A tryptophan on a helix of the target, a DUF4248 domain-containing protein from Aquimarina, offers a broad aromatic surface to the nanobody studied here. All complex structures are predictions, and every effect on binding is judged from their interface scores rather than measured.

Target sequence: MSGTIGKTNKRYKAVSKTVLHQAYQCSPYTFRQWIKKINRKLGSYSGGLYTPKQVKIIIDHLGEPPLLEDVIYQSKY

Starting nanobody: QVQLQESGGGLVQAGGSLKLSCTASGLISDLLTVGWFRQIARKKREFVASIMGDRAYLNYLDSVKGRFIISRDDAKNTLYLQMNSLKPEDTAVYYCAAAKKFSRNSEEEDFDYWGQGTQVTVSS

Numbering runs sequentially along each chain, without antibody conventions. That tryptophan is target W34, and the site also includes the target's stretches from Y24 to T30 and from D60 to L68. All mutations are in the nanobody, and each variant is built on and compared with the baseline, the best design so far.

The first variant combines A56Y in CDR2 with F102L in CDR3. A56 rests against target Q25, while F102 contacts target Y24, W34 and P66 and forms a backbone hydrogen bond with L62. The variant scores below the baseline. It has no reliable pose, but leucine may fill the aromatic site less well, or tyrosine may crowd Q25.

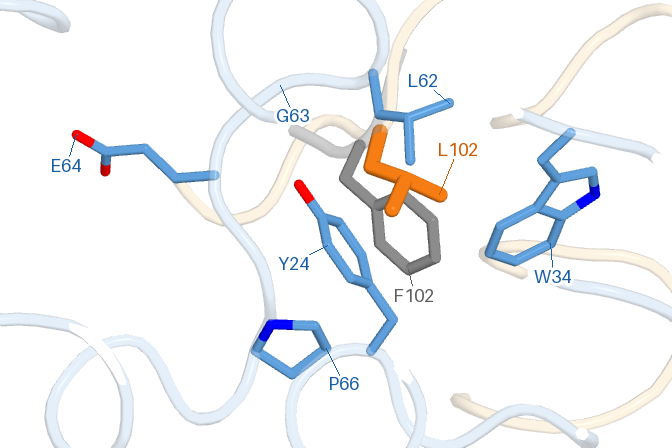
F102L near target Y24, W34, L62 and P66, with the old side chain in gray, the new one in orange and target residues in blue. Throughout, dashed lines are the polar contacts of just the one model drawn; the description keeps to bonds found in a majority of the models.

L32I alters a CDR1 residue lying against target W34 and L62, and D54E a CDR2 residue hydrogen-bonded to target T30. This variant is a better predicted binder and becomes the baseline. I32 retains only W34, whereas E54 keeps the T30 bond, contacts target C26 and hydrogen-bonds to the backbone of S27. Glutamate's extra reach plausibly helps, although the mutations are not separated. Nearby, nanobody R55 gains contact with target Q25 and Y57 loses its contacts.

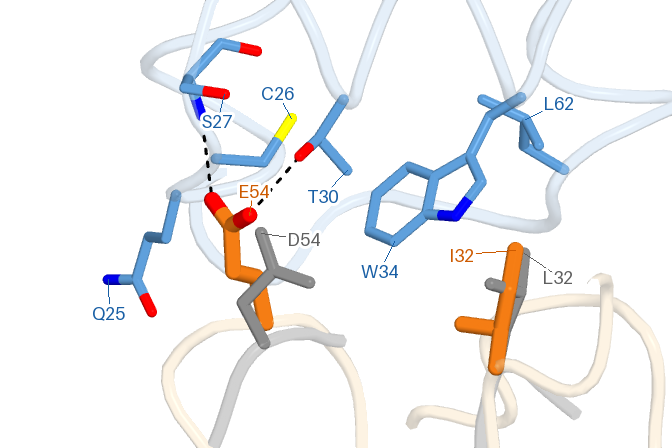
D54E and L32I with target C26, S27, T30, W34 and L62.

E54Y replaces the glutamate that engages target C26, S27 and T30, and N105T changes a CDR3 residue with no consistent contact. The result is far inferior by the score. No dependable pose emerges; a bulky phenol probably cannot reproduce the carboxylate's hydrogen bonds.

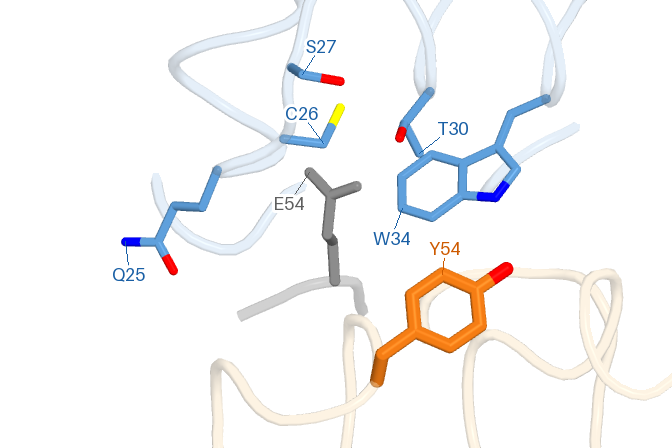
E54Y, overlaid on the baseline pose, near target C26, S27 and T30.

K101I and F102I change adjacent CDR3 residues, the lysine lying along target L62 and G63 and the phenylalanine against Y24, W34, G63 and P66. A much weaker binder is expected. Its placement is uncertain, but consecutive beta-branched residues might distort the loop while removing its aromatic contact.

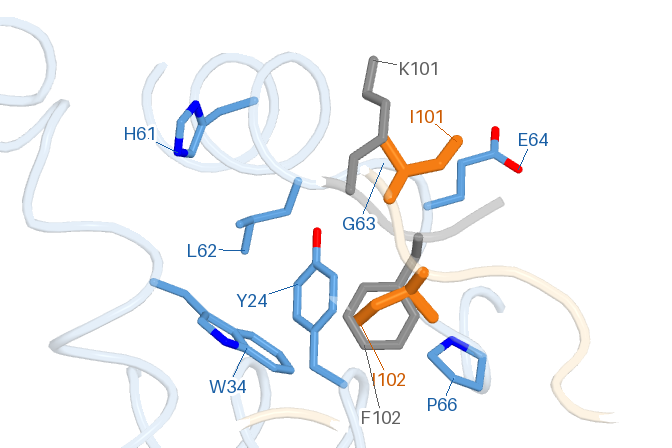
F102I and K101I beside target Y24, W34, L62, G63 and P66.

D30Y removes a CDR1 aspartate that forms a salt bridge with target K37, and E54H removes the carboxylate at target S27 and T30. Together they score far below the baseline. The complex is not confidently placed, and the loss of either acidic group could be responsible.

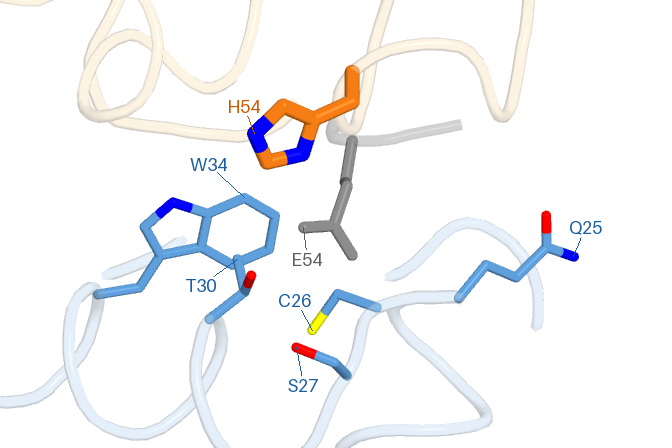
E54H near target C26, S27 and T30.

In K101Y with D112N, the lysine touches target L62 and G63, while the CDR3 aspartate has no stable partner. This is a poorer predicted binder. Y101 contacts target I5 and L62, and N112 hydrogen-bonds to target S2, but nanobody R104 loses its salt bridge with target E64. That loss may outweigh the new contacts.

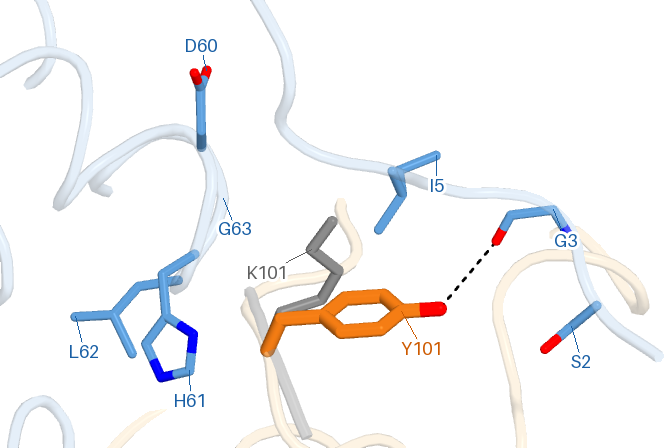
K101Y among target S2, I5, L62 and G63.

Y57L in CDR2 and D110E in CDR3 both affect residues that lack steady contacts in the baseline. The variant is superior by the score, and both mutations are carried forward. L57 settles against target P66, E110 remains unengaged, and nanobody R104 gains contact with target L68 while losing a hydrogen bond to the P66 backbone. A compact aliphatic group suits proline's nonpolar ring, making L57 the likelier contributor.

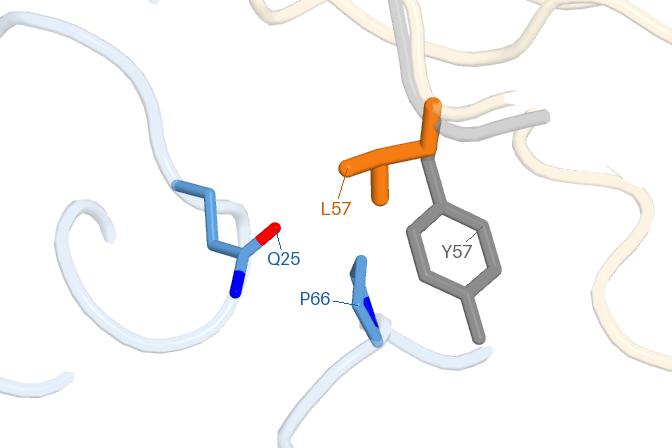
Y57L with target Q25 and P66.

G53S adds a side chain where CDR2 just grazes target W34, and F102R replaces the ring against target Y24, W34 and P66. Predicted binding is much poorer. No pose is well supported; burying a charge among these rings is probably costly, and position 53 may have little spare room.

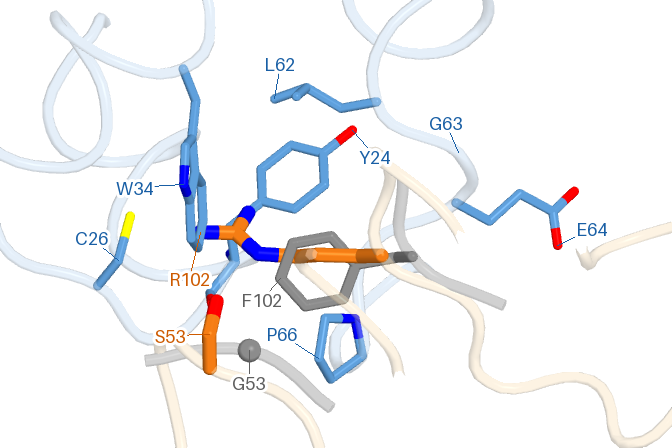
F102R and G53S, overlaid on the baseline pose, near target Y24, C26, W34 and P66.

I32F enlarges the residue on target W34, while R55N shortens the one on target Q25. The pair scores far below the baseline. F32 touches both W34 and L62, but N55 disengages, and nanobody E54 and R104 lose packing against target C26 and E64, respectively. The larger ring may displace neighboring loops, or the lost Q25 contact may matter.

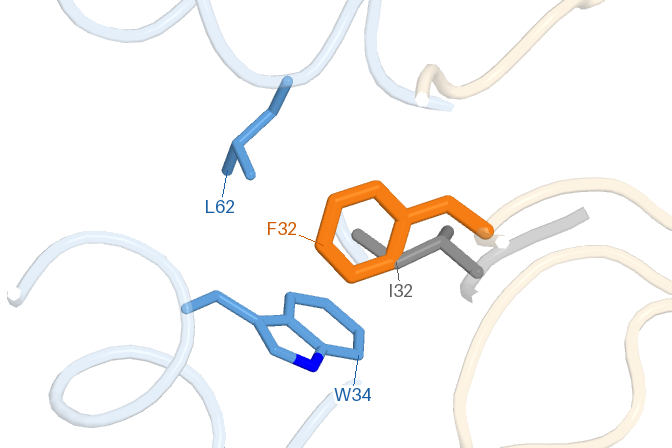
I32F beside target W34 and L62.

E54P and R55H alter the CDR2 segment that hydrogen-bonds to target S27 and T30 and leans on Q25. This variant is expected to be a far weaker binder. P54 touches target C26 and W34 without hydrogen bonding, and H55 finds no steady partner. Nonpolar contact apparently does not replace the polar anchor.

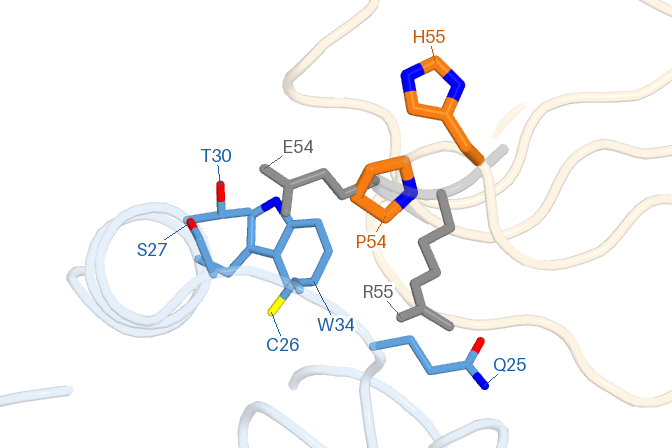
E54P and R55H with target Q25, C26, S27, T30 and W34.

I32P changes the isoleucine against target W34, and E107N a CDR3 glutamate with no regular contact. By the score, the variant is greatly inferior. Without a trustworthy pose the cause is unclear, although proline could constrain CDR1 unfavorably.

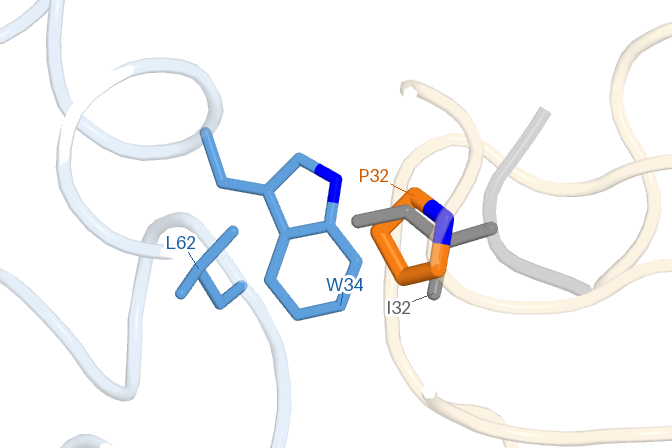
I32P near target W34 and L62.

E54S and R55S put serines in place of the long side chains reaching target C26, S27, T30 and Q25. The variant scores well below the baseline, a large loss. S54 only brushes target C26, T30 and W34, and S55 makes no lasting contact. Serine can hydrogen-bond, but seems too short here.

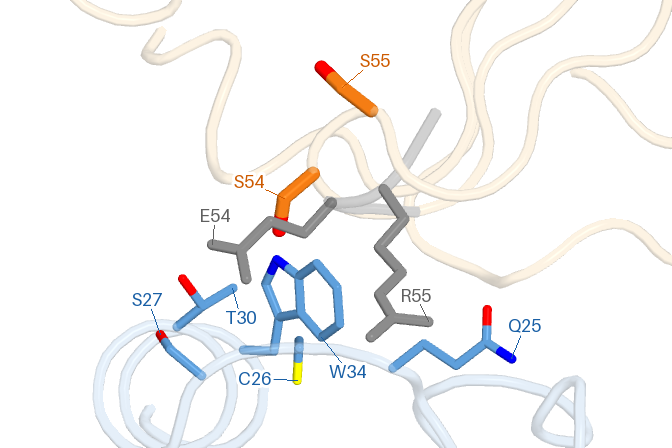
E54S and R55S beside target Q25, C26, S27, T30 and W34.

F102M replaces the ring among target Y24, W34 and P66. It accompanies R104V, at an arginine that forms a salt bridge with target E64, contacts L68 and hydrogen-bonds to the P65 backbone. The combination is a poorer predicted binder. M102 preserves the main contacts and the L62 backbone bond, whereas V104 merely touches E64. Flexible methionine may partly imitate phenylalanine, leaving arginine's lost polar interactions as a plausible cause.

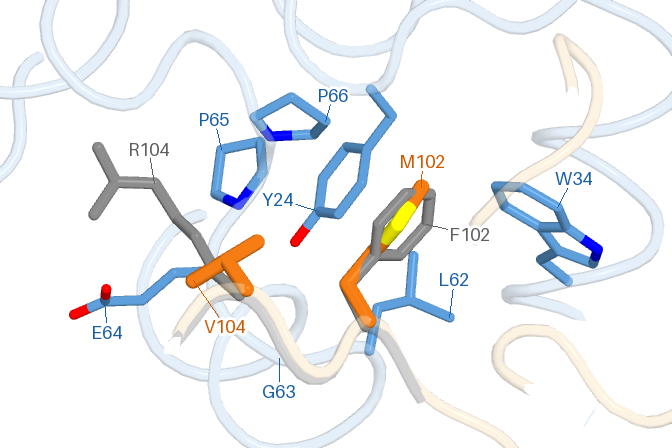
F102M and R104V with target Y24, W34, E64, P65 and P66.

E54Q neutralizes the side chain bonded to target S27 and T30, and K101F replaces the lysine on target L62. A much weaker binder is expected, and no convincing pose is obtained. Because glutamine nearly matches glutamate in shape, charge may matter at position 54, but F101 could equally be responsible.

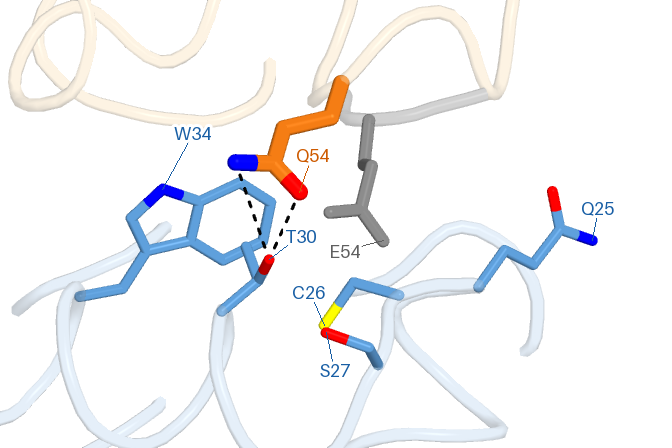
E54Q near target C26, S27 and T30.

G53H enlarges the glycine at the edge of target W34, and F102Y adds a hydroxyl to the ring against target Y24, W34 and P66. The variant scores far below the baseline. Its pose is unresolved; either addition might overfill a close-fitting surface.

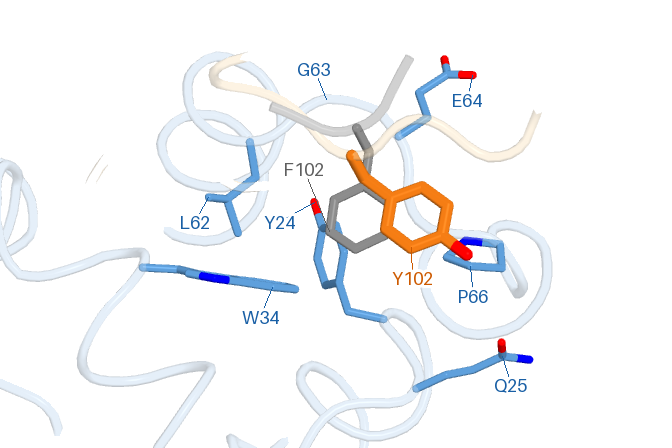
F102Y among target Y24, W34, L62 and P66.

K101R retains the charge beside target L62, while F102V shrinks the side chain on target Y24, W34 and P66. This is a far poorer predicted binder. R101 adds a hydrogen bond to the target D60 backbone and V102 keeps the main partners, but the pose shifts and nanobody E54 loses its bonds to target S27 and T30. The smaller residue may reseat the nanobody at the expense of CDR2.

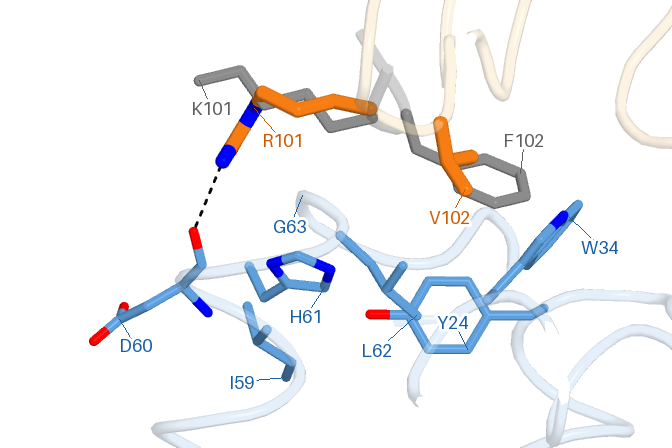
F102V and K101R with target Y24, W34, D60 and L62.

E54V and F102L introduce aliphatic residues at the polar contact with target S27 and T30 and the aromatic contact with Y24 and W34. The result is far inferior by the score. No pose is reliable, consistent with weakening both contacts at once.

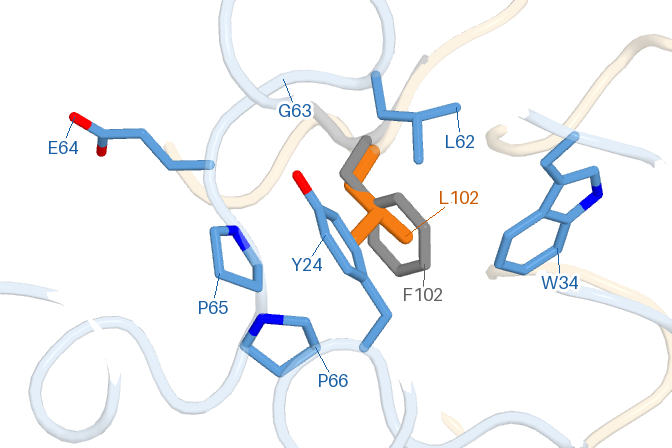
F102L, overlaid on the baseline pose, near target Y24, W34, L62 and P66.

R55I changes the arginine against target Q25, and N105Y an asparagine that only skims target E64. The variant is expected to be a stronger binder and becomes the baseline. I55 keeps the Q25 contact, suggesting that packing there needs no charge. Y105 lies against E64 and hydrogen-bonds to it, so tyrosine's reach and hydroxyl may account for the gain, though neither mutation is tested alone.

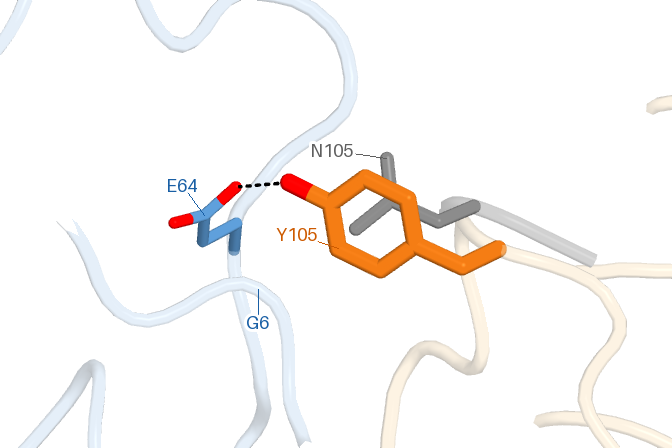
N105Y with target G6 and E64.

D30E lengthens an aspartate that now only grazes target W34, and A56G trims an alanine without a steady contact. The variant scores about level with the baseline and is not retained. Neither new residue engages the target consistently, suggesting that both positions are peripheral in this pose.

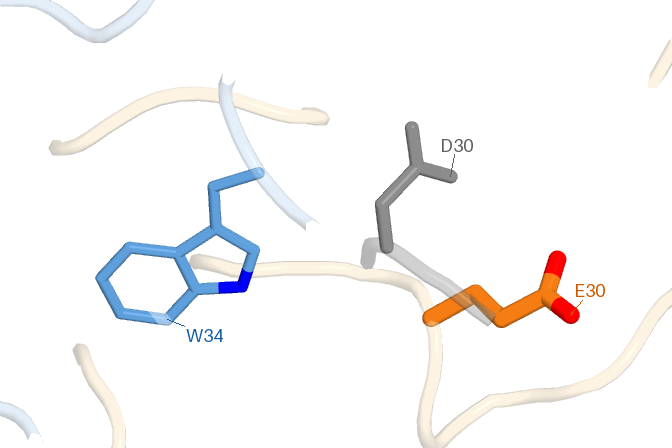
D30E near target W34.

The best design carries L32I, D54E, R55I, Y57L, N105Y and D110E. It scores far above the starting nanobody, and its predicted interface is moderately confident.

Final nanobody: QVQLQESGGGLVQAGGSLKLSCTASGLISDLITVGWFRQIARKKREFVASIMGEIALLNYLDSVKGRFIISRDDAKNTLYLQMNSLKPEDTAVYYCAAAKKFSRYSEEEEFDYWGQGTQVTVSS

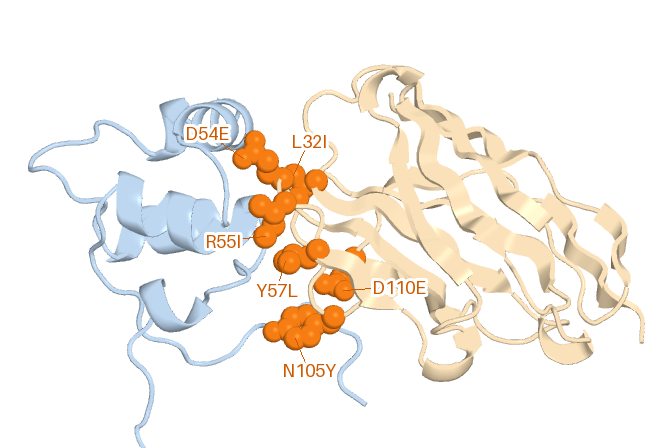
The final complex, with the target in pale blue, the nanobody in pale orange and side chains that differ from the start as orange spheres.

The predictions favor a nonpolar center with polar anchors on either side. At the center, nanobody F102 sits among target Y24, W34 and P66 and makes a backbone bond to L62, supported by isoleucine 32 on W34 and lysine 101 on L62. On one side, glutamate 54 reaches target S27 and T30, with aliphatic residues at 55 and 57 covering Q25 and P66. On the other, arginine 104 and tyrosine 105 supply a charge and a hydroxyl to target E64.

The predictions disfavor replacing F102, losing the carboxylate at 54 or the arginine at 104, enlarging G53, exchanging K101, placing proline or phenylalanine at 32, and using shorter polar residues at 55. Because every variant carries paired mutations, these preferences remain inferences, best supported at positions 54 and 102.